A methionine sits amid the strands that form the binding site on this target, a pyridoxamine 5'-phosphate oxidase from Yersiniaceae, with aromatic side chains nearby and polar loops at the rim. The binder is a helical miniprotein of 73 residues. All structures and binding effects here come from modeling, and none has been tested in the lab.

Target: MSQKTLSELSKLIKDIDYAMMCTYSEGGAIASRPMSNNRNVEYNGDAYFFTTEDNQTVADIDRNTATTLNYVTAKSSDKPSLFIAIEGTSELIRDKETLKEYWTPDVEKWFPEGIDTPDLLLIKVSAQRLTYWDDQNNHQEITL

Starting binder: GKSLKEIVEEELDELEAMIDKMEEDANEDNKRLVDTLRDFAEFFKQIAKNGKDLEQLLKSVQLIKSAVDSLMS

In silico complex, binder last:
Amino acid sequence: MSQKTLSELSKLIKDIDYAMMCTYSEGGAIASRPMSNNRNVEYNGDAYFFTTEDNQTVADIDRNTATTLNYVTAKSSDKPSLFIAIEGTSELIRDKETLKEYWTPDVEKWFPEGIDTPDLLLIKVSAQRLTYWDDQNNHQEITL
Amino acid sequence: GKSLKEIVEEELDELEAMIDKMEEDANEDNKRLVDTLRDFAEFFKQIAKNGKDLEQLLKSVQLIKSAVDSLMS
Repeated sequence: MSQKTLSELSKLIKDIDYAMMCTYSEGGAIASRPMSNNRNVEYNGDAYFFTTEDNQTVADIDRNTATTLNYVTAKSSDKPSLFIAIEGTSELIRDKETLKEYWTPDVEKWFPEGIDTPDLLLIKVSAQRLTYWDDQNNHQEITL
Repeated sequence: GKSLKEIVEEELDELEAMIDKMEEDANEDNKRLVDTLRDFAEFFKQIAKNGKDLEQLLKSVQLIKSAVDSLMS
């Protein structure tokens, strides 16, 4: 498997509807849930997800910022599927100007009240290490 | 006792069954999510055939099962 650049992986991630986000729950177990990928924001090592204060994920991140994101690309006749794991940390952003900056059409279907959704916030996941595997279980690593 | 490969294959069968159940109740709003979960399951099934890194594979399957379980509750 030839090594891919971050730019090449970013183009693949842009086409994926969901990331699986893993955080540490209360008691130290790992909790996992799908997060809607904001396909209008190019991935450059930071990923952004809207949510609200009452989401358990927010409580997890407040407790422990360690976060992983997992993606899988669709298999096609001329390209093997890739599994992409991103290890990093999360920051919770509540600043309205920043929320507006990342507000896109992809987000609107999840939040009918728009940018004025009560307790709206943004999870920023900053990658520290990216690992990807092909369907032959070969893998490569990119440190950021 | 069961081999690690058999354990992984059983976990994948369970994941597929969970996704199948989720699909039975799927509507237009979550159909793409079901498709995404199925893509994960297919990828892991392909990797399992190679028999390499089965411990890492088991952990990944269990994390996806956790996500599906959360959505079904």

The binder meets the site mainly through its second and third helices. Each mutant is built on the working design, the best so far, which at first is the starting binder.

## F40L/A67I/S70T

Binder F40, on helix 2, rests against target M20, N70, Y71, V72 and F83. On helix 3, A67 packs against target S32, which S70 only grazes. Introducing these replacements lowers predicted affinity. The mutant has no reliable modeled pose, so the cause is open, though leucine may cover this broad patch less well than a ring.

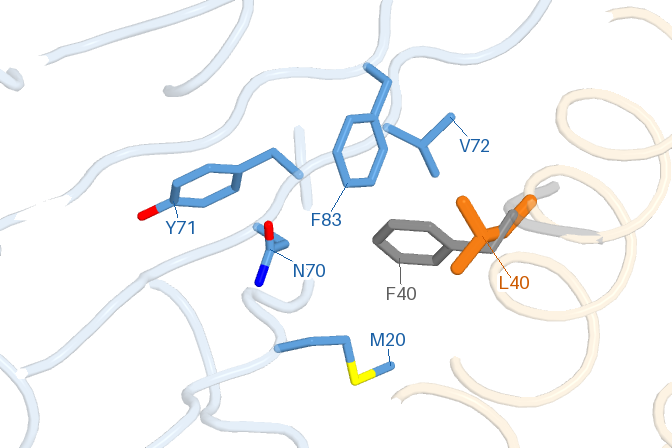
F40L, overlaid on the earlier pose by target M20, V72 and F83, with the old side chain gray, the new one orange and the target blue. In every panel, a dashed line is a polar contact in that particular model; the text follows the consensus of the predictions, so the two can differ.

## D39E

Binder D39, on helix 2, brushes target V72 and A74. With D39E applied, binding is presumably reduced. No dependable pose emerges, and such light contacts do not explain why a longer acid should hurt.

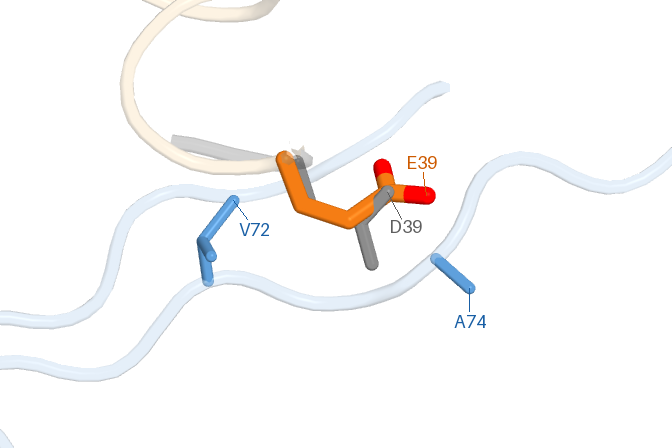
D39E beside target V72 and A74.

## D39I/Q46Y/A67T

Binder D39 skims target V72 and A74, Q46 on the same helix skims D135, and A67 sits against S32. If these replacements were made, binding would probably be compromised. The pose is uncertain. All add bulk or branching, but none can be blamed individually.

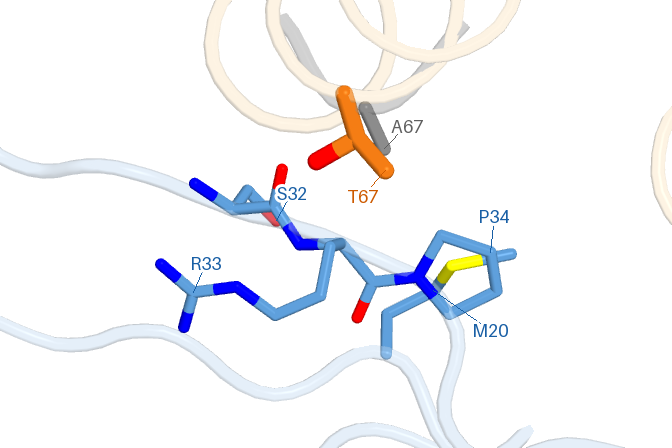
A67T, overlaid on the earlier pose near target S32, R33 and P34.

## F43L

Binder F43, on helix 2, nestles among target V72, S81, L82, F83, W133, D134 and D135. For the binder carrying F43L, predicted association is disfavored relative to the working design. No convincing pose results; leucine is probably too small to span this pocket.

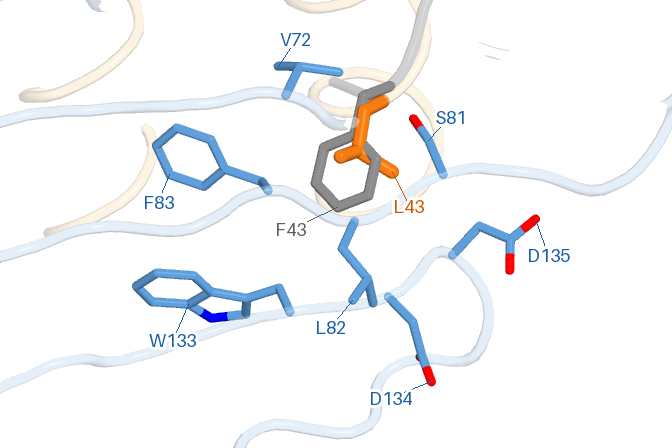
F43L among target V72, F83, W133 and their neighbors.

## L37F

Binder L37, on helix 2, lies against target M20. It would seem that L37F leaves predicted affinity much higher. The phenylalanine also contacts M20, while a hydrogen bond from the binder's K52 backbone to target N137 disappears. A broad aromatic face suits methionine's polarizable sulfur, which may explain the gain. This mutant becomes the working design.

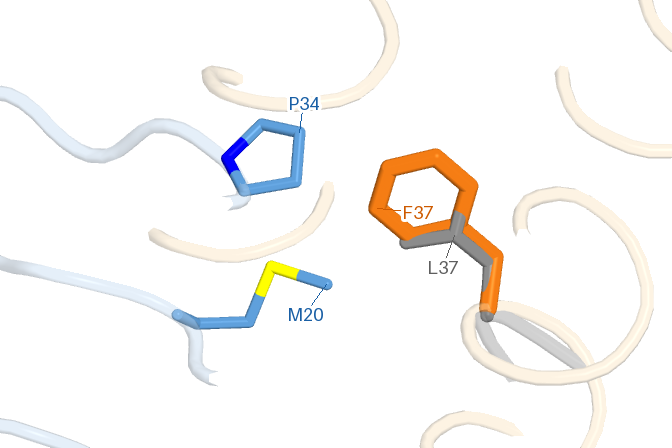
L37F next to target M20 and P34.

## L71V

Binder L71, near the end of helix 3, touches target P34. After L71V, computed affinity is higher. Valine keeps that contact, and its shorter side chain may let the helices settle more snugly; from here, binder F37 also reaches P34. V71 is carried forward.

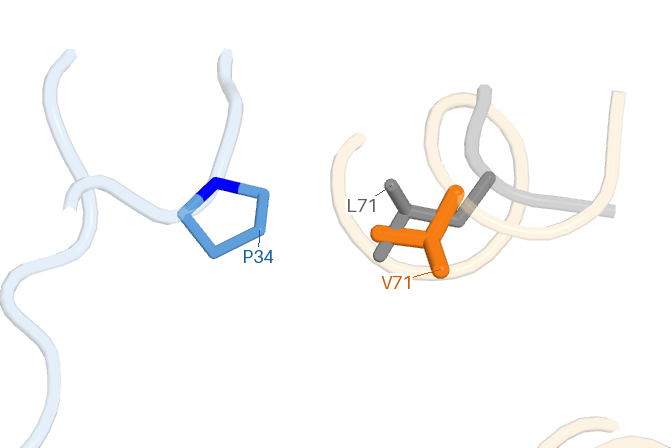
L71V against target P34.

## F37Y/N50H/L63A

Binder F37 covers target M20 and P34, and N50 hydrogen-bonds to the Q136 backbone. L63, on helix 3, packs against target C22 and I30 and makes a backbone hydrogen bond to S32. Introducing these replacements sharply lowers predicted affinity.

Y37 loses P34, H50 trades its hydrogen bond for packing against Q136 and N137, and A63 retains only the backbone bond. The lost nonpolar contact is a plausible cost, though the effects cannot be separated. The working design stays.

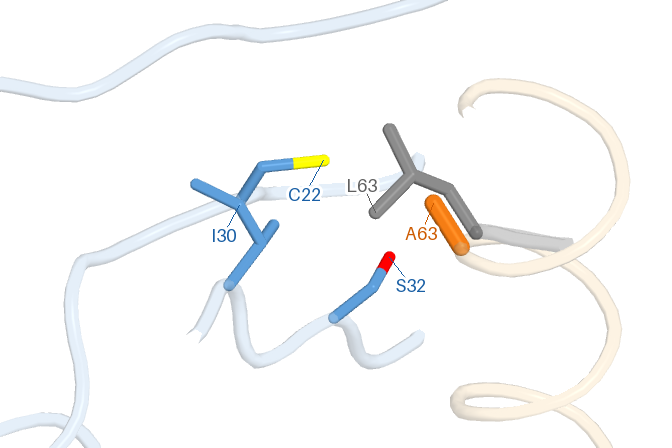
L63A near target C22, I30 and S32.

## L33E

Binder L33, on helix 2, leans on target Y18 and P34. With L33E applied, binding is presumably much reduced. The model finds no trustworthy pose. Pressing a carboxylate against these rings would likely strip away its water with little in return.

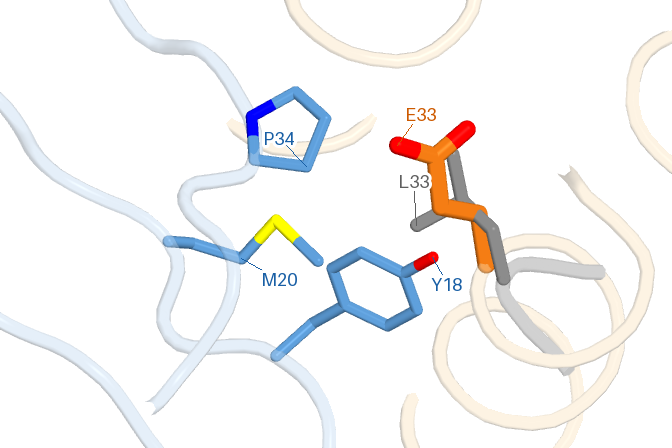
L33E, overlaid on the earlier pose by target Y18, M20 and P34.

## D29N/F40Q/I64T

Binder D29, in a loop, grazes target Y18. F40 occupies the patch from M20 to F83, and I64 on helix 3 also meets M20. If these replacements were made, binding would probably be severely compromised. The pose is unresolved, but making both of these M20 partners polar is a likely burden.

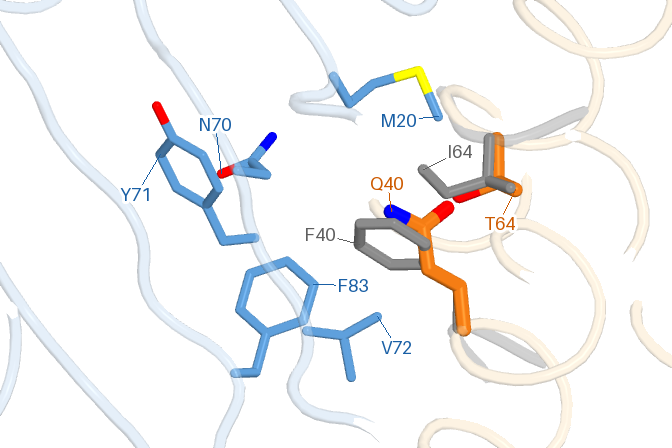
F40Q and I64T around target M20, V72 and F83.

## F40I

Here binder F40, which touches target M20, N70, Y71, V72 and F83, changes alone. For the binder carrying F40I, predicted association is strongly disfavored. Isoleucine reaches only M20 and V72, and binder L63 loses its backbone bond to target S32. Being hydrophobic is apparently not enough without the ring's reach and flat shape.

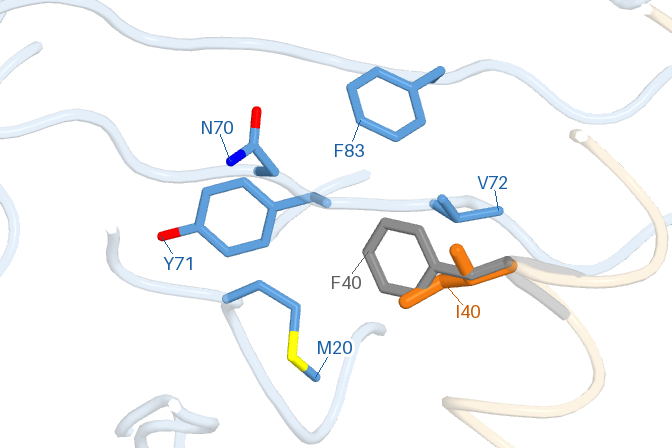
F40I beside target M20, N70, Y71, V72 and F83.

## Q46R/Q56N/A67N

In the working design, Q46 rests on target D135, Q56 barely reaches W133 from helix 3, and A67 fits against S32 and R33. It would seem that these replacements leave predicted affinity far lower.

The new contacts look appealing: R46 forms a salt bridge with target D135 and a hydrogen bond to S81, and N67 bonds to S32. But N56 has no lasting contact, binder L63 loses target I30 and its S32 bond, and binder I64 leaves M20. The polar gains seem not to repay the disturbed seating of helix 3.

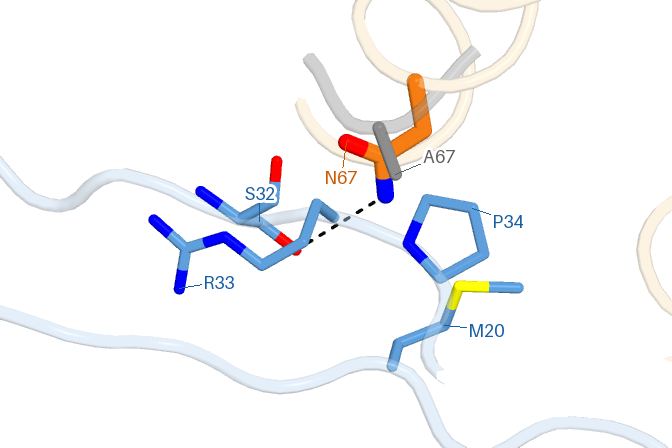
A67N near target S32, R33 and P34.

## L33F/F44A/K52I

Binder L33 contacts target Y18 and P34, F44 on helix 2 meets F83, and loop residue K52 brushes N137. After these replacements, computed affinity is much lower. With no credible pose, crowding at position 33 and a gap at 44 are both only guesses.

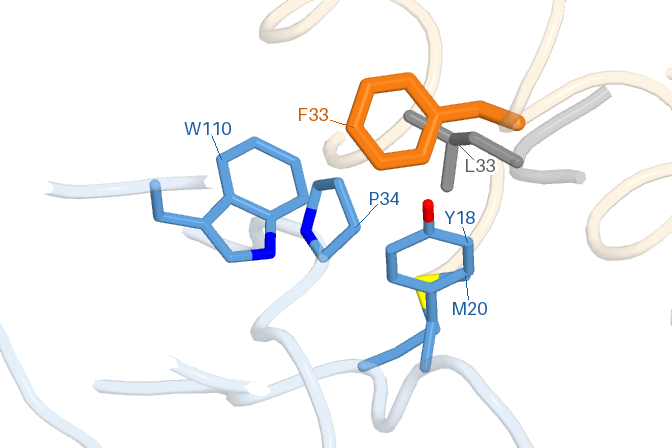
L33F among target Y18, M20, P34 and W110.

## R32K/K52F/S66K

Binder R32, on helix 2, forms a salt bridge with target D17 but lies near the like charges of R39 and K109. K52 grazes target N137, and S66 on helix 3 grazes S32. Introducing these replacements raises predicted affinity.

K32 packs against D17 without the salt bridge and is clear of K109, though still near R39. F52 rests on N137, and K66 hydrogen-bonds to the target's I30 backbone. Less repulsion and firmer edge contacts could each contribute. All three join the working design.

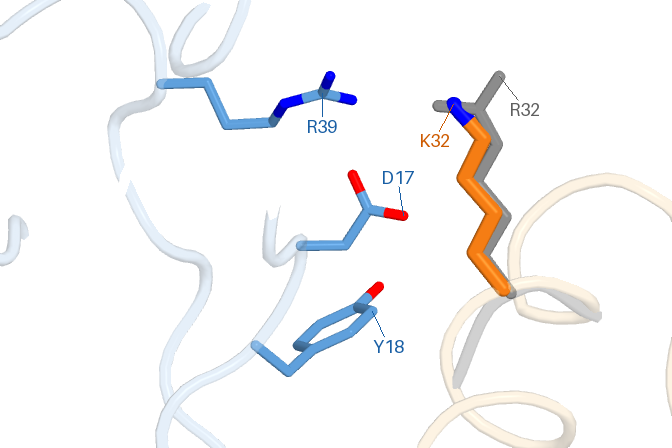
R32K near target D17, Y18 and R39.

## F40Y

This replacement adds a hydroxyl to binder F40, the ring lying on target M20, N70, Y71, V72 and F83. With F40Y applied, binding is presumably reduced. Tyrosine keeps those contacts and adds hydrogen bonds to the N70 and Y71 backbone, but binder F37 slips off target P34. Burying the hydroxyl and shifting the fit may cost more than the bonds return. F40 stays.

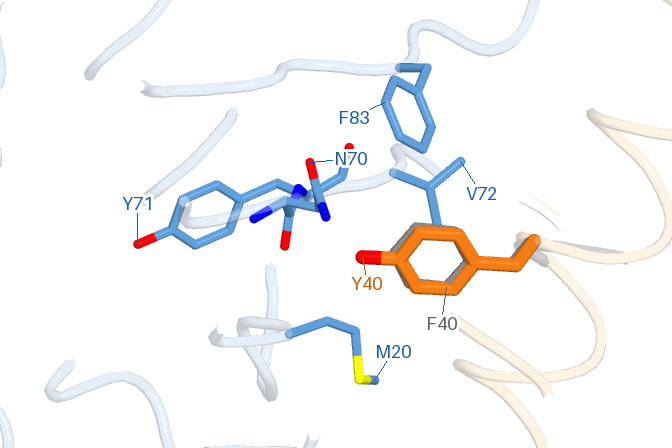
F40Y beside target M20, N70, Y71 and F83.

## L33M/F37K/F52V

Binder L33 touches target Y18 and P34, F37 covers M20 and P34, and F52 meets N137. If these replacements were made, binding would probably be badly compromised. No firm pose appears. A lysine charge facing M20 is the natural suspect, but it is not tested alone.

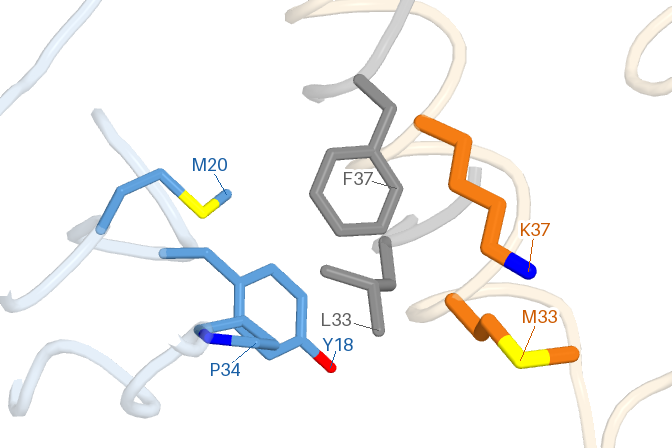
F37K and L33M, overlaid on the earlier pose by target Y18, M20 and P34.

## Q56M

Binder Q56, on helix 3, now has no lasting contact with the target. For the binder carrying Q56M, predicted association is favored over the working design. Methionine packs against target W133, probably because its flexible, nonpolar chain suits the indole ring better than an amide does. The replacement is kept.

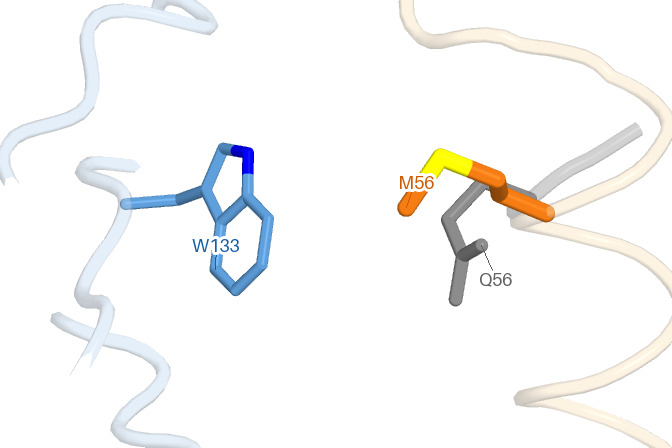
Q56M next to target W133.

## What this target wants

The best design carries R32K/L37F/K52F/Q56M/S66K/L71V. Its modeled interface is confident, and it is predicted to bind far better than the starting binder.

Final binder: GKSLKEIVEEELDELEAMIDKMEEDANEDNKKLVDTFRDFAEFFKQIAKNGFDLEMLLKSVQLIKKAVDSVMS

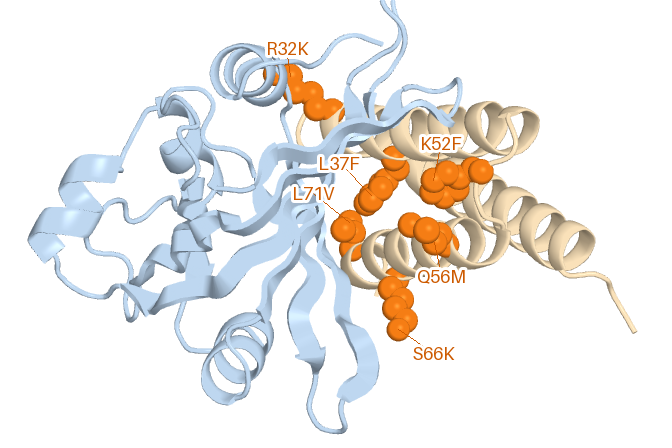
The final complex, with the target pale blue, the binder pale orange and the changed side chains as orange spheres.

The predictions favor a nonpolar core led by helix 2: phenylalanines at binder positions 37 and 40 around target M20, another at 43 between V72, F83 and W133, and leucine at 33 against Y18 and P34. On helix 3, they favor methionine at 56 for target W133 and compact valine at 71 for P34.

Support for the rest comes from combined replacements and is less certain. It points to keeping binder F44, L63 and I64 large and hydrophobic, A67 small, and the trio K32, F52 and K66 at the rim.

The models disfavor an acid at position 33, swapping the ring at 40 or 43 for an aliphatic chain, and lengthening D39. They also caution against polar groups in the core, since new hydrogen bonds bring no predicted gain here when the surrounding packing is lost.